# An antibody Fv against FK506-binding protein 2

The starting design is an antibody Fv that sits against FK506-binding protein 2 from Saccharomycetales, with its CDR-H3 loop lodged among aromatic and aliphatic side chains.

Target: MLSQIWILFTFMVCVIASKSKSDGLKFEITKKIPISKCKLKALPGDMVSVHYTGSLAENGKVFDSSLRRNEPIQFKLGAGQVIAGWEQGITGMCLGEKRTLHIPPELAYGSRGAGGVIPPNAVLDFDVELVDIARN

Starting design: VH: EVQLVQSGAEVKKPGSSVKVSCKASGGNSSSLNISWVRQAPGQGLEWMGVILAIIDAINYAQKFQGRVTITADESTSTAYMELSSLRSEDTAVYYCARSWIILLGSFYWGQGTLVTVSS VL: NFMLTQPHSVSESPGKTVTISCTRSSGNIGSSWVQWYQQRPGSAPTTVIYEDNKRPSGVPDRFSGSIDSSSNSASLTISGLKTEDEADYYCQSSDSSTKYWVFGGGTKLTVL

Co-folded model of the target and the binder:
């Protein structure tokens, strides 16, 4: 009886210590486009142009922004050119829509981070605005 | 298409300085890290330093500390590397390299700038 | 800080497979991303592998990258070798805390 309690306690501590869980992508729409004015939604395969400001959720420190030059970033949605949290968070945006994306590390840069700018296991916040969609 | 265009080749005397420019052209010129790398004739790649322009963070390789100055001008999308107190051993091709944090696999190299240090 | 050690040269025949190693001297190879660059004579380096094992657009799938934690190394593998693959190859990693780039010494690949 006592040996089983000790085994369960030790096993419980190991399981807790070895487990790391984060939620999936969360976002808020910060500028809504009325349904009647939503002419286009971003879909995989589109060339999208996005303005953004990225910050560390931990302390709010901005690490990148397209707004410093007023020049949006362009990429092909769904092609693996950006972190998974962006692909999920930008898909389905109306042209002109703004969102704040709350991206767990599993959908961002994980345990390795990015070149001394993004620390390991960082949760990232992005303010994004979809400013153009080019679709064939 | 993003391109990194560097200033032209230079011939310098020992003890002088050189300033090499690296201009981003094309659509995706958001500020990211910019590394400077050199390659002496017949030798491998040697990292000199990096600037993270958005946070004004600069780090130099210890070998070049005190002789190298890396700067960026965001209004012109241009980075600069200045190397002072030149010696013949500084004869090399100098490269800039840029990467975007958001654009995965976006590693762009400039065409290189030959700097020859001779008497 | 750490060093990345590559063989000085490797050679192999067209159509065969070559593997170029990149061994990290201290710390864990898996603690930061590994890139691989190809440099042909007289040209700037170009990226053939980023983030350990990913290919930029336009790089053939016969180029692959891998990590071996037990030997503390990264590898670039080129299958179906072509004469155009003859180049110098550099591995590179960075320290996420210091922002330092570390290059391997480079490997000259000869395709006989």
């Amino acid at each position: 009886m006592l040996s089983q309690i000790w085994i369960l306690f030790t096993f419980m501590v190991c399981v807790i210590a070895s487990k790391s869980k984060s939620d999936g992508l969360k976002f808020e729409i910060t500028k809504k486009i009325p349904i009647s004015k939503c002419k286009l939604k971003a879909l995989p395969g589109d060339m999208v142009s996005v303005h953004y400001t990225g910050s560390l959720a931990e302390n709010g420190k901005v690490f990148d922004s397209s707004l410093r030059r007023n020049e949006p970033i362009q990429f092909k949605l769904g092609a693996g050119q950006v972190i998974a949290g962006w692909e999920q968070g930008i898909t389905g945006m109306c042209l002109g829509e703004k969102r704040t994306l709350h991206i767990p590390p599993e959908l961002a840069y994980g345990s390795r981070g990015a070149g001394g700018v993004i620390p390991p296991n960082a949760v990232l916040d992005f303010d994004v605005e979809l400013v153009d969609i080019a679709r064939n | 298409e993003v391109q990194l265009v560097q200033s032209g080749a230079e011939v310098k005397k020992p003890g002088s300085s050189v300033k090499v420019s690296c201009k981003a052209s094309g659509g995706n010129s958001s500020s990211l890290n910019i590394s400077w790398v050199r390659q002496a004739p017949g030798q491998g790649l040697e990292w000199m330093g990096v600037i993270l322009a958005i946070i004004d963070a600069i780090n130099y390789a210890q070998k070049f500390q005190g002789r190298v100055t890396i700067t960026a001008d965001e209004s012109t999308s241009t980075a600069y590397m200045e190397l002072s107190s030149l010696r013949s051993e500084d004869t090399a091709v100098y490269y800039c390299a840029r990467s975007w944090i958001i654009l995965l696999g976006s590693f762009y190299w400039g065409q290189g700038t030959l700097v020859t240090v001779s008497s | 800080n750490f060093m990345l050690t590559q063989p000085h040269s490797v050679s192999e025949s067209p159509g065969k497979t070559v593997t170029i190693s990149c061994t990290r001297s201290s710390g864990n190879i898996g603690s930061s991303w590994v890139q691989w660059y190809q440099q042909r004579p007289g040209s700037a380096p170009t990226t053939v592998i980023y983030e350990d094992n990913k290919r930029p657009s336009g790089v053939p799938d016969r180029f692959s990258g891998s990590i071996d934690s037990s030997s503390n190394s990264a590898s670039l593998t080129i299958s179906g070798l072509k004469t155009e693959d003859e180049a110098d190859y550099y591995c590179q990693s960075s320290d996420s805390s210091t922002k330092y780039w570390v290059f391997g010494g480079g490997t000259k690949l000869t395709v006989l």

Binder residues carry H: for the heavy chain or L: for the light chain, and target residues have no prefix. Numbering is sequential along each chain and follows no antibody scheme.

At the centre, H:Ile102 fills a hydrophobic pocket lined by Tyr52, Ile73, Val82, Trp86 and Phe126, flanked by H:Ile101, H:Leu103 and H:Leu104. On one side, CDR-H1, CDR-H2 and the heavy framework meet the stretch from Phe63 to Gln74. On the other, the light chain meets the loop bearing Arg112. All structures and effects on binding described here are computed predictions, and none has been measured.

Each variant is built on and compared with the template, the best design so far.

## The polar rim and the central pocket

L:Asp52Ser is expected to reduce affinity. In the template, this CDR-L2 aspartate forms a salt bridge with Arg112. The variant cannot be placed reliably on the target, but a neutral serine cannot supply the charge pairing, which probably explains the loss.

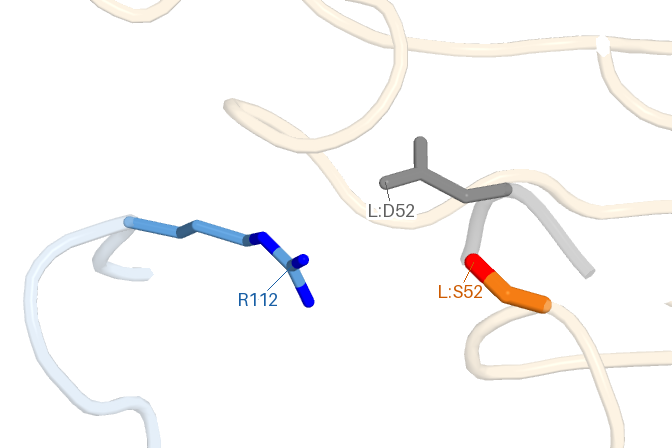
L:Asp52Ser beside Arg112, with the old side chain in gray, the new one in orange and the target in blue. Dashes in these pictures mark polar contacts in a single prediction; some don't hold up in repeat predictions, and the text doesn't count them.

H:Ile102Phe ranks far lower. The isoleucine reaches into the pocket around Trp86 and Phe126, whereas the phenylalanine variant has no dependable modelled position. A rigid ring may be too bulky here, even though it is hydrophobic.

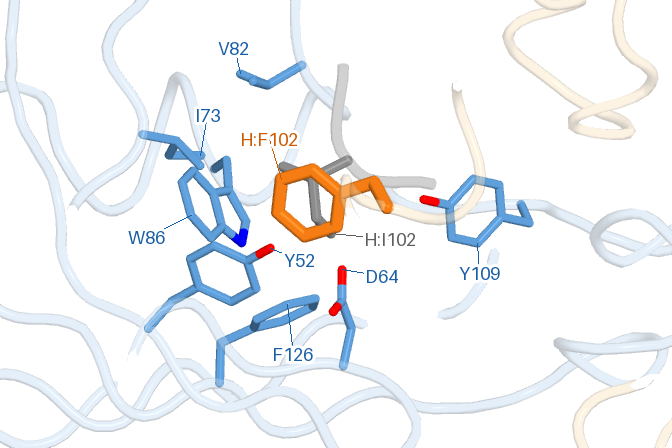
H:Ile102Phe among Tyr52, Ile73, Val82, Trp86 and Phe126.

H:Ser29Phe comes out behind in the prediction. The CDR-H1 serine donates a hydrogen bond to Glu71, which a phenyl ring cannot do. That is a plausible cause, although the variant's placement is uncertain.

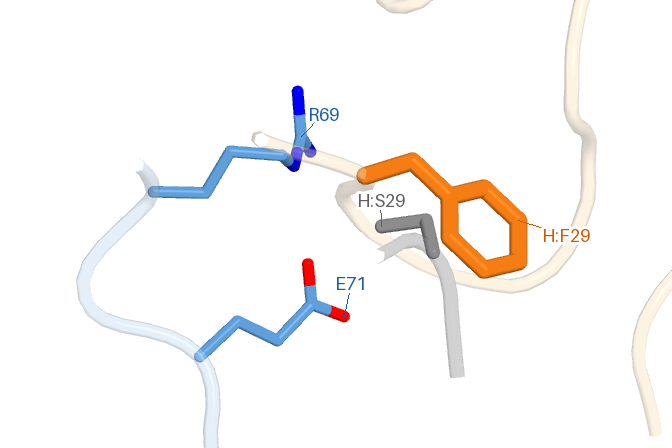
H:Ser29Phe near Arg69 and Glu71, with the variant overlaid on the template's pose.

H:Leu104Gln is predicted to be deleterious. The leucine lies against Gln81, Val82, Ile83 and Tyr109, and its backbone hydrogen-bonds to that of Gln81. No trustworthy arrangement emerges for glutamine, whose polar amide presumably suits this largely nonpolar patch less well.

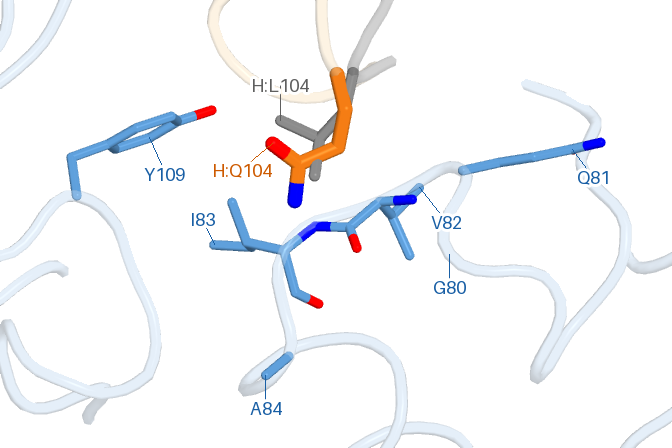
H:Leu104Gln beside Gln81, Val82, Ile83 and Tyr109.

With L:Asp52Thr, predicted binding is greatly reduced. Threonine, like serine, cannot form the salt bridge to Arg112, so both results point to a need for the negative charge. The complex is again too uncertain to show why threonine costs more. The starting design remains the template.

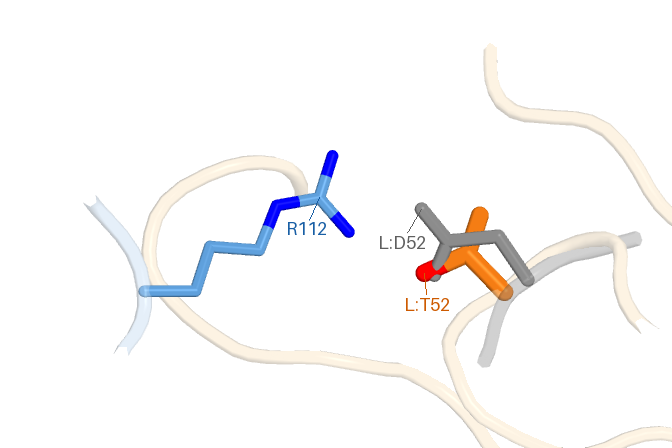
L:Asp52Thr near Arg112, with the variant overlaid on the template's pose.

## Along the glycine-rich loop

H:Trp100Ser + H:Ile101Leu is expected to enhance affinity greatly, and the pair enters the template. Neither tryptophan nor serine at H:100 touches the target consistently. At H:101, the backbone hydrogen bond to Tyr109 persists, while the side chain shifts from Tyr109, Val117 and Ile118 to Ala114 and Val117. Elsewhere, H:Ser77 loses its hydrogen bond to Arg69.

These contacts do not explain so large a gain. Removing a bulky tryptophan might let CDR-H3 settle more comfortably, but neither change is tested alone.

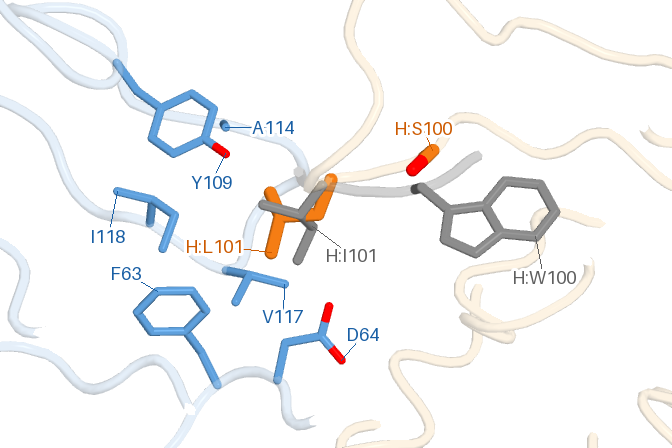
H:Trp100Ser + H:Ile101Leu with Tyr109, Ala114, Val117 and Ile118.

L:Trp33Ile ranks lower and is set aside. The framework tryptophan rests against Arg112, whereas isoleucine only grazes Arg112 and Gly113. Contacts also shift in CDR-H1, where H:Ser31 gains a hydrogen bond to Asp64 and H:Ser30 loses contact with Arg69. This variant alone cannot distinguish the loss of the ring from a poor fit of the branched replacement.

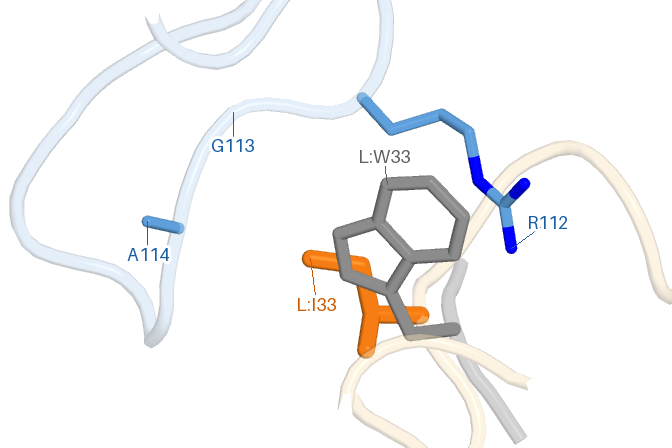
L:Trp33Ile beside Arg112, Gly113 and Ala114.

L:Ser94Phe comes out ahead in the prediction and is carried forward. The CDR-L3 serine has no lasting contact with the target, but phenylalanine reaches Gly115 and Gly116. Glycines leave their backbone exposed, so they probably offer the ring a surface to lie on. The hydrogen bond from H:Ser77 to Arg69 also returns.

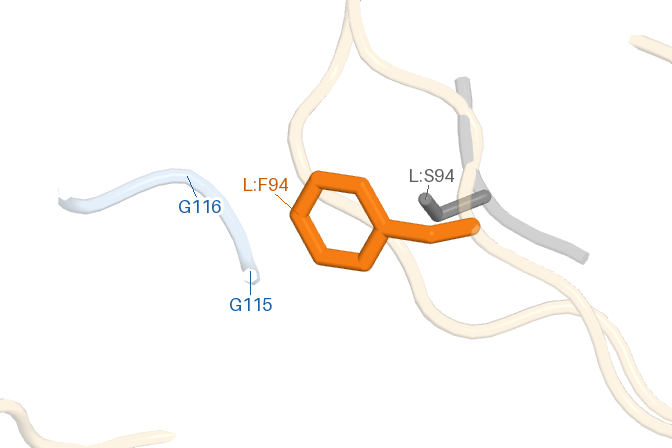
L:Ser94Phe beside Gly115 and Gly116.

## CDR-H2 and the hydrophobic centre

H:Ile54Phe is predicted to be beneficial, and it joins the template. Isoleucine at this CDR-H2 position contacts Asp64 and Arg68. Phenylalanine keeps both, along with the backbone hydrogen bond to Arg68, and extends over Val62, Phe63 and Ser65. Nearby, H:Leu101 gains Phe63 and Tyr109 while losing Val117. Broader coverage of this surface is the likely benefit.

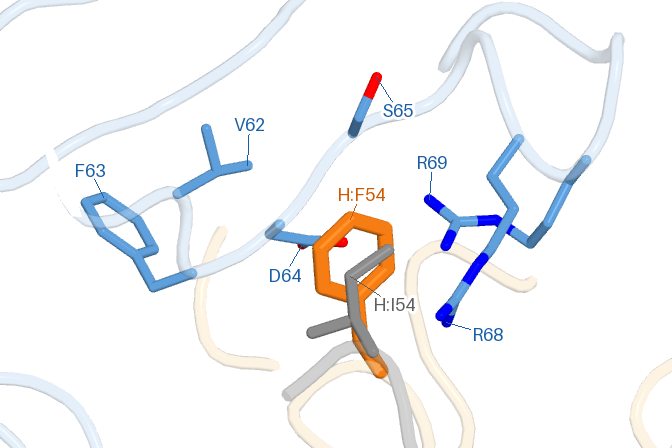
H:Ile54Phe with Val62, Phe63, Asp64, Ser65 and Arg68.

H:Phe54Ile + H:Ile102Leu ranks far lower, so neither change is kept. Isoleucine at H:54 gives up Val62, while leucine at H:102 meets the same pocket residues as before. The salt bridge from H:Glu74 to Arg68 disappears, as does the contact between H:Leu101 and Tyr109. Undoing the previous gain presumably accounts for part of the drop. Its size suggests that the pocket also prefers the shape of isoleucine, although leucine is not tested alone.

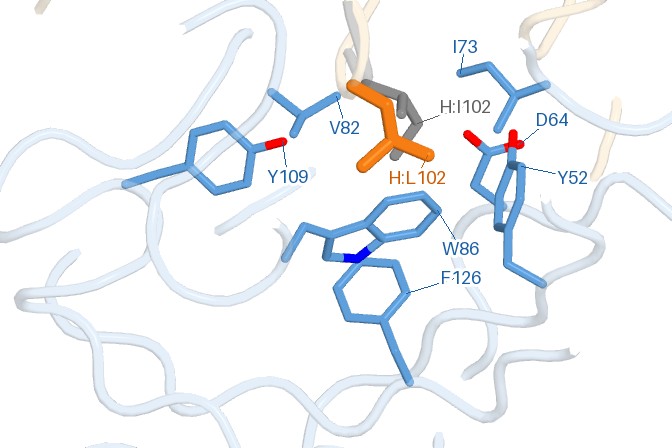
H:Ile102Leu among Tyr52, Ile73, Trp86 and Phe126.

H:Leu101Val leaves predicted binding essentially unchanged. Valine retains the backbone hydrogen bond to Tyr109 and the contacts with Tyr109 and Ile118, and it trades Phe63 for Val117. The site seems to accept either aliphatic side chain, and the template keeps leucine.

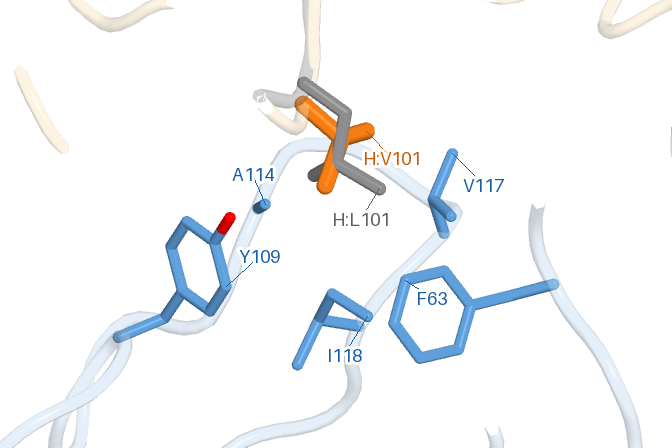
H:Leu101Val with Phe63, Tyr109, Val117 and Ile118.

## Around Ile73 and Arg112

H:Leu103Thr + L:Trp33Glu comes out far behind in the prediction and is dropped. Threonine still touches Ile73, as leucine does, but offers less nonpolar surface. Glutamate only brushes Arg112, where tryptophan rests against it, and forms no salt bridge despite its charge. Added contacts from H:Ser29 to Glu71 and from H:Leu101 to Val117 do not compensate. Either change, or both, could be responsible.

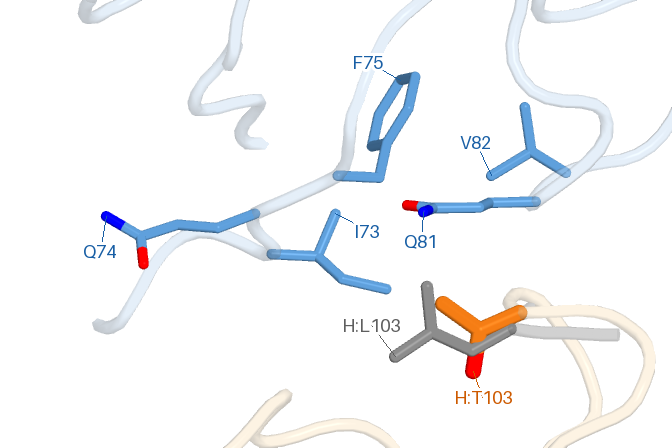
H:Leu103Thr near Ile73, Gln74, Phe75, Gln81 and Val82.

L:Trp33Ala is predicted to be about neutral, and tryptophan stays in the template. Alanine gives up most of the contact with Arg112 at no evident cost, so the ring appears dispensable in this background. The earlier loss with isoleucine may therefore reflect its branched shape, or the different template, more than the absence of tryptophan.

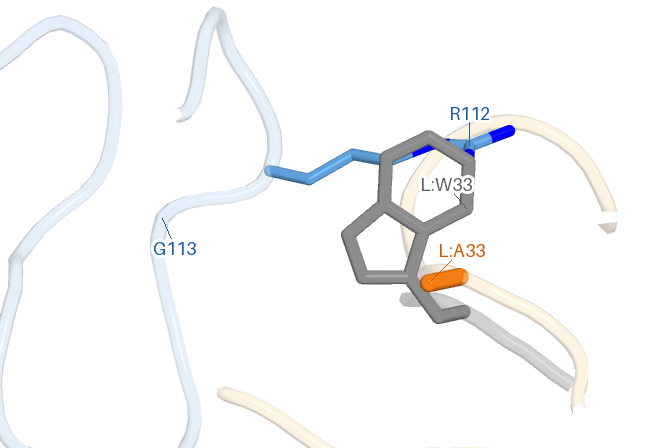
L:Trp33Ala beside Arg112 and Gly113.

L:Ser31Asp ranks about level with the template and is not adopted. Both serine and aspartate at this CDR-L1 position make only glancing contact with Arg112. A negative charge near an arginine apparently adds little without the geometry to pair with it.

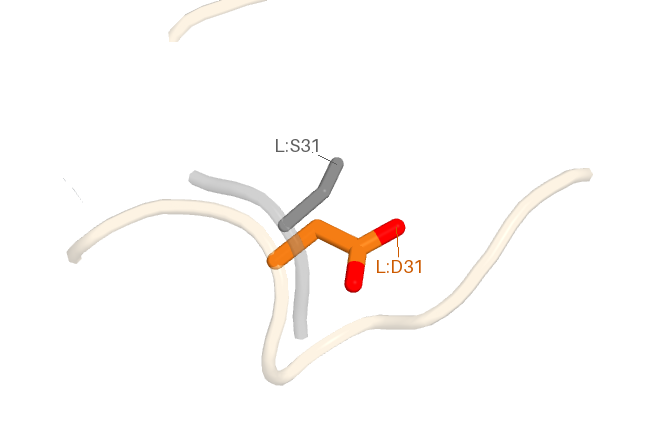
L:Ser31Asp, with no target residue close enough to be drawn.

## The interface as a whole

The best design carries H:Ile54Phe + H:Trp100Ser + H:Ile101Leu + L:Ser94Phe. It ranks far higher than the starting design, and its interface is predicted with confidence.

Final design: VH: EVQLVQSGAEVKKPGSSVKVSCKASGGNSSSLNISWVRQAPGQGLEWMGVILAFIDAINYAQKFQGRVTITADESTSTAYMELSSLRSEDTAVYYCARSSLILLGSFYWGQGTLVTVSS VL: NFMLTQPHSVSESPGKTVTISCTRSSGNIGSSWVQWYQQRPGSAPTTVIYEDNKRPSGVPDRFSGSIDSSSNSASLTISGLKTEDEADYYCQSFDSSTKYWVFGGGTKLTVL

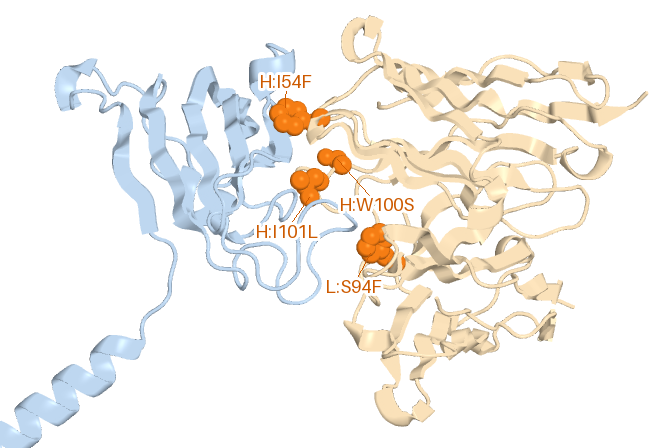
The final complex, with the target in pale blue, the binder in pale orange and the side chains that differ from the start as orange spheres.

The predictions favor an aliphatic CDR-H3 at the centre: isoleucine at H:102 in the Trp86 pocket, leucine at H:104 against Val82 and Ile83, and leucine or valine at H:101 beside Tyr109. Backbone hydrogen bonds to Gln81 and Tyr109 anchor this loop. Serine at H:100 and leucine at H:103 are also favored, though only on the evidence of paired changes.

Around that centre, the predictions favor phenylalanine at H:54, over Val62 to Ser65, and at L:94, against Gly115. They also favor keeping aspartate at L:52 to pair with Arg112, and a small polar residue at H:29. L:33 accepts tryptophan or alanine, and L:31 accepts serine or aspartate.

The changes to avoid, by the same predictions, are phenylalanine at H:102 or H:29, a polar amide at H:104, isoleucine at L:33 and removal of the charge at L:52.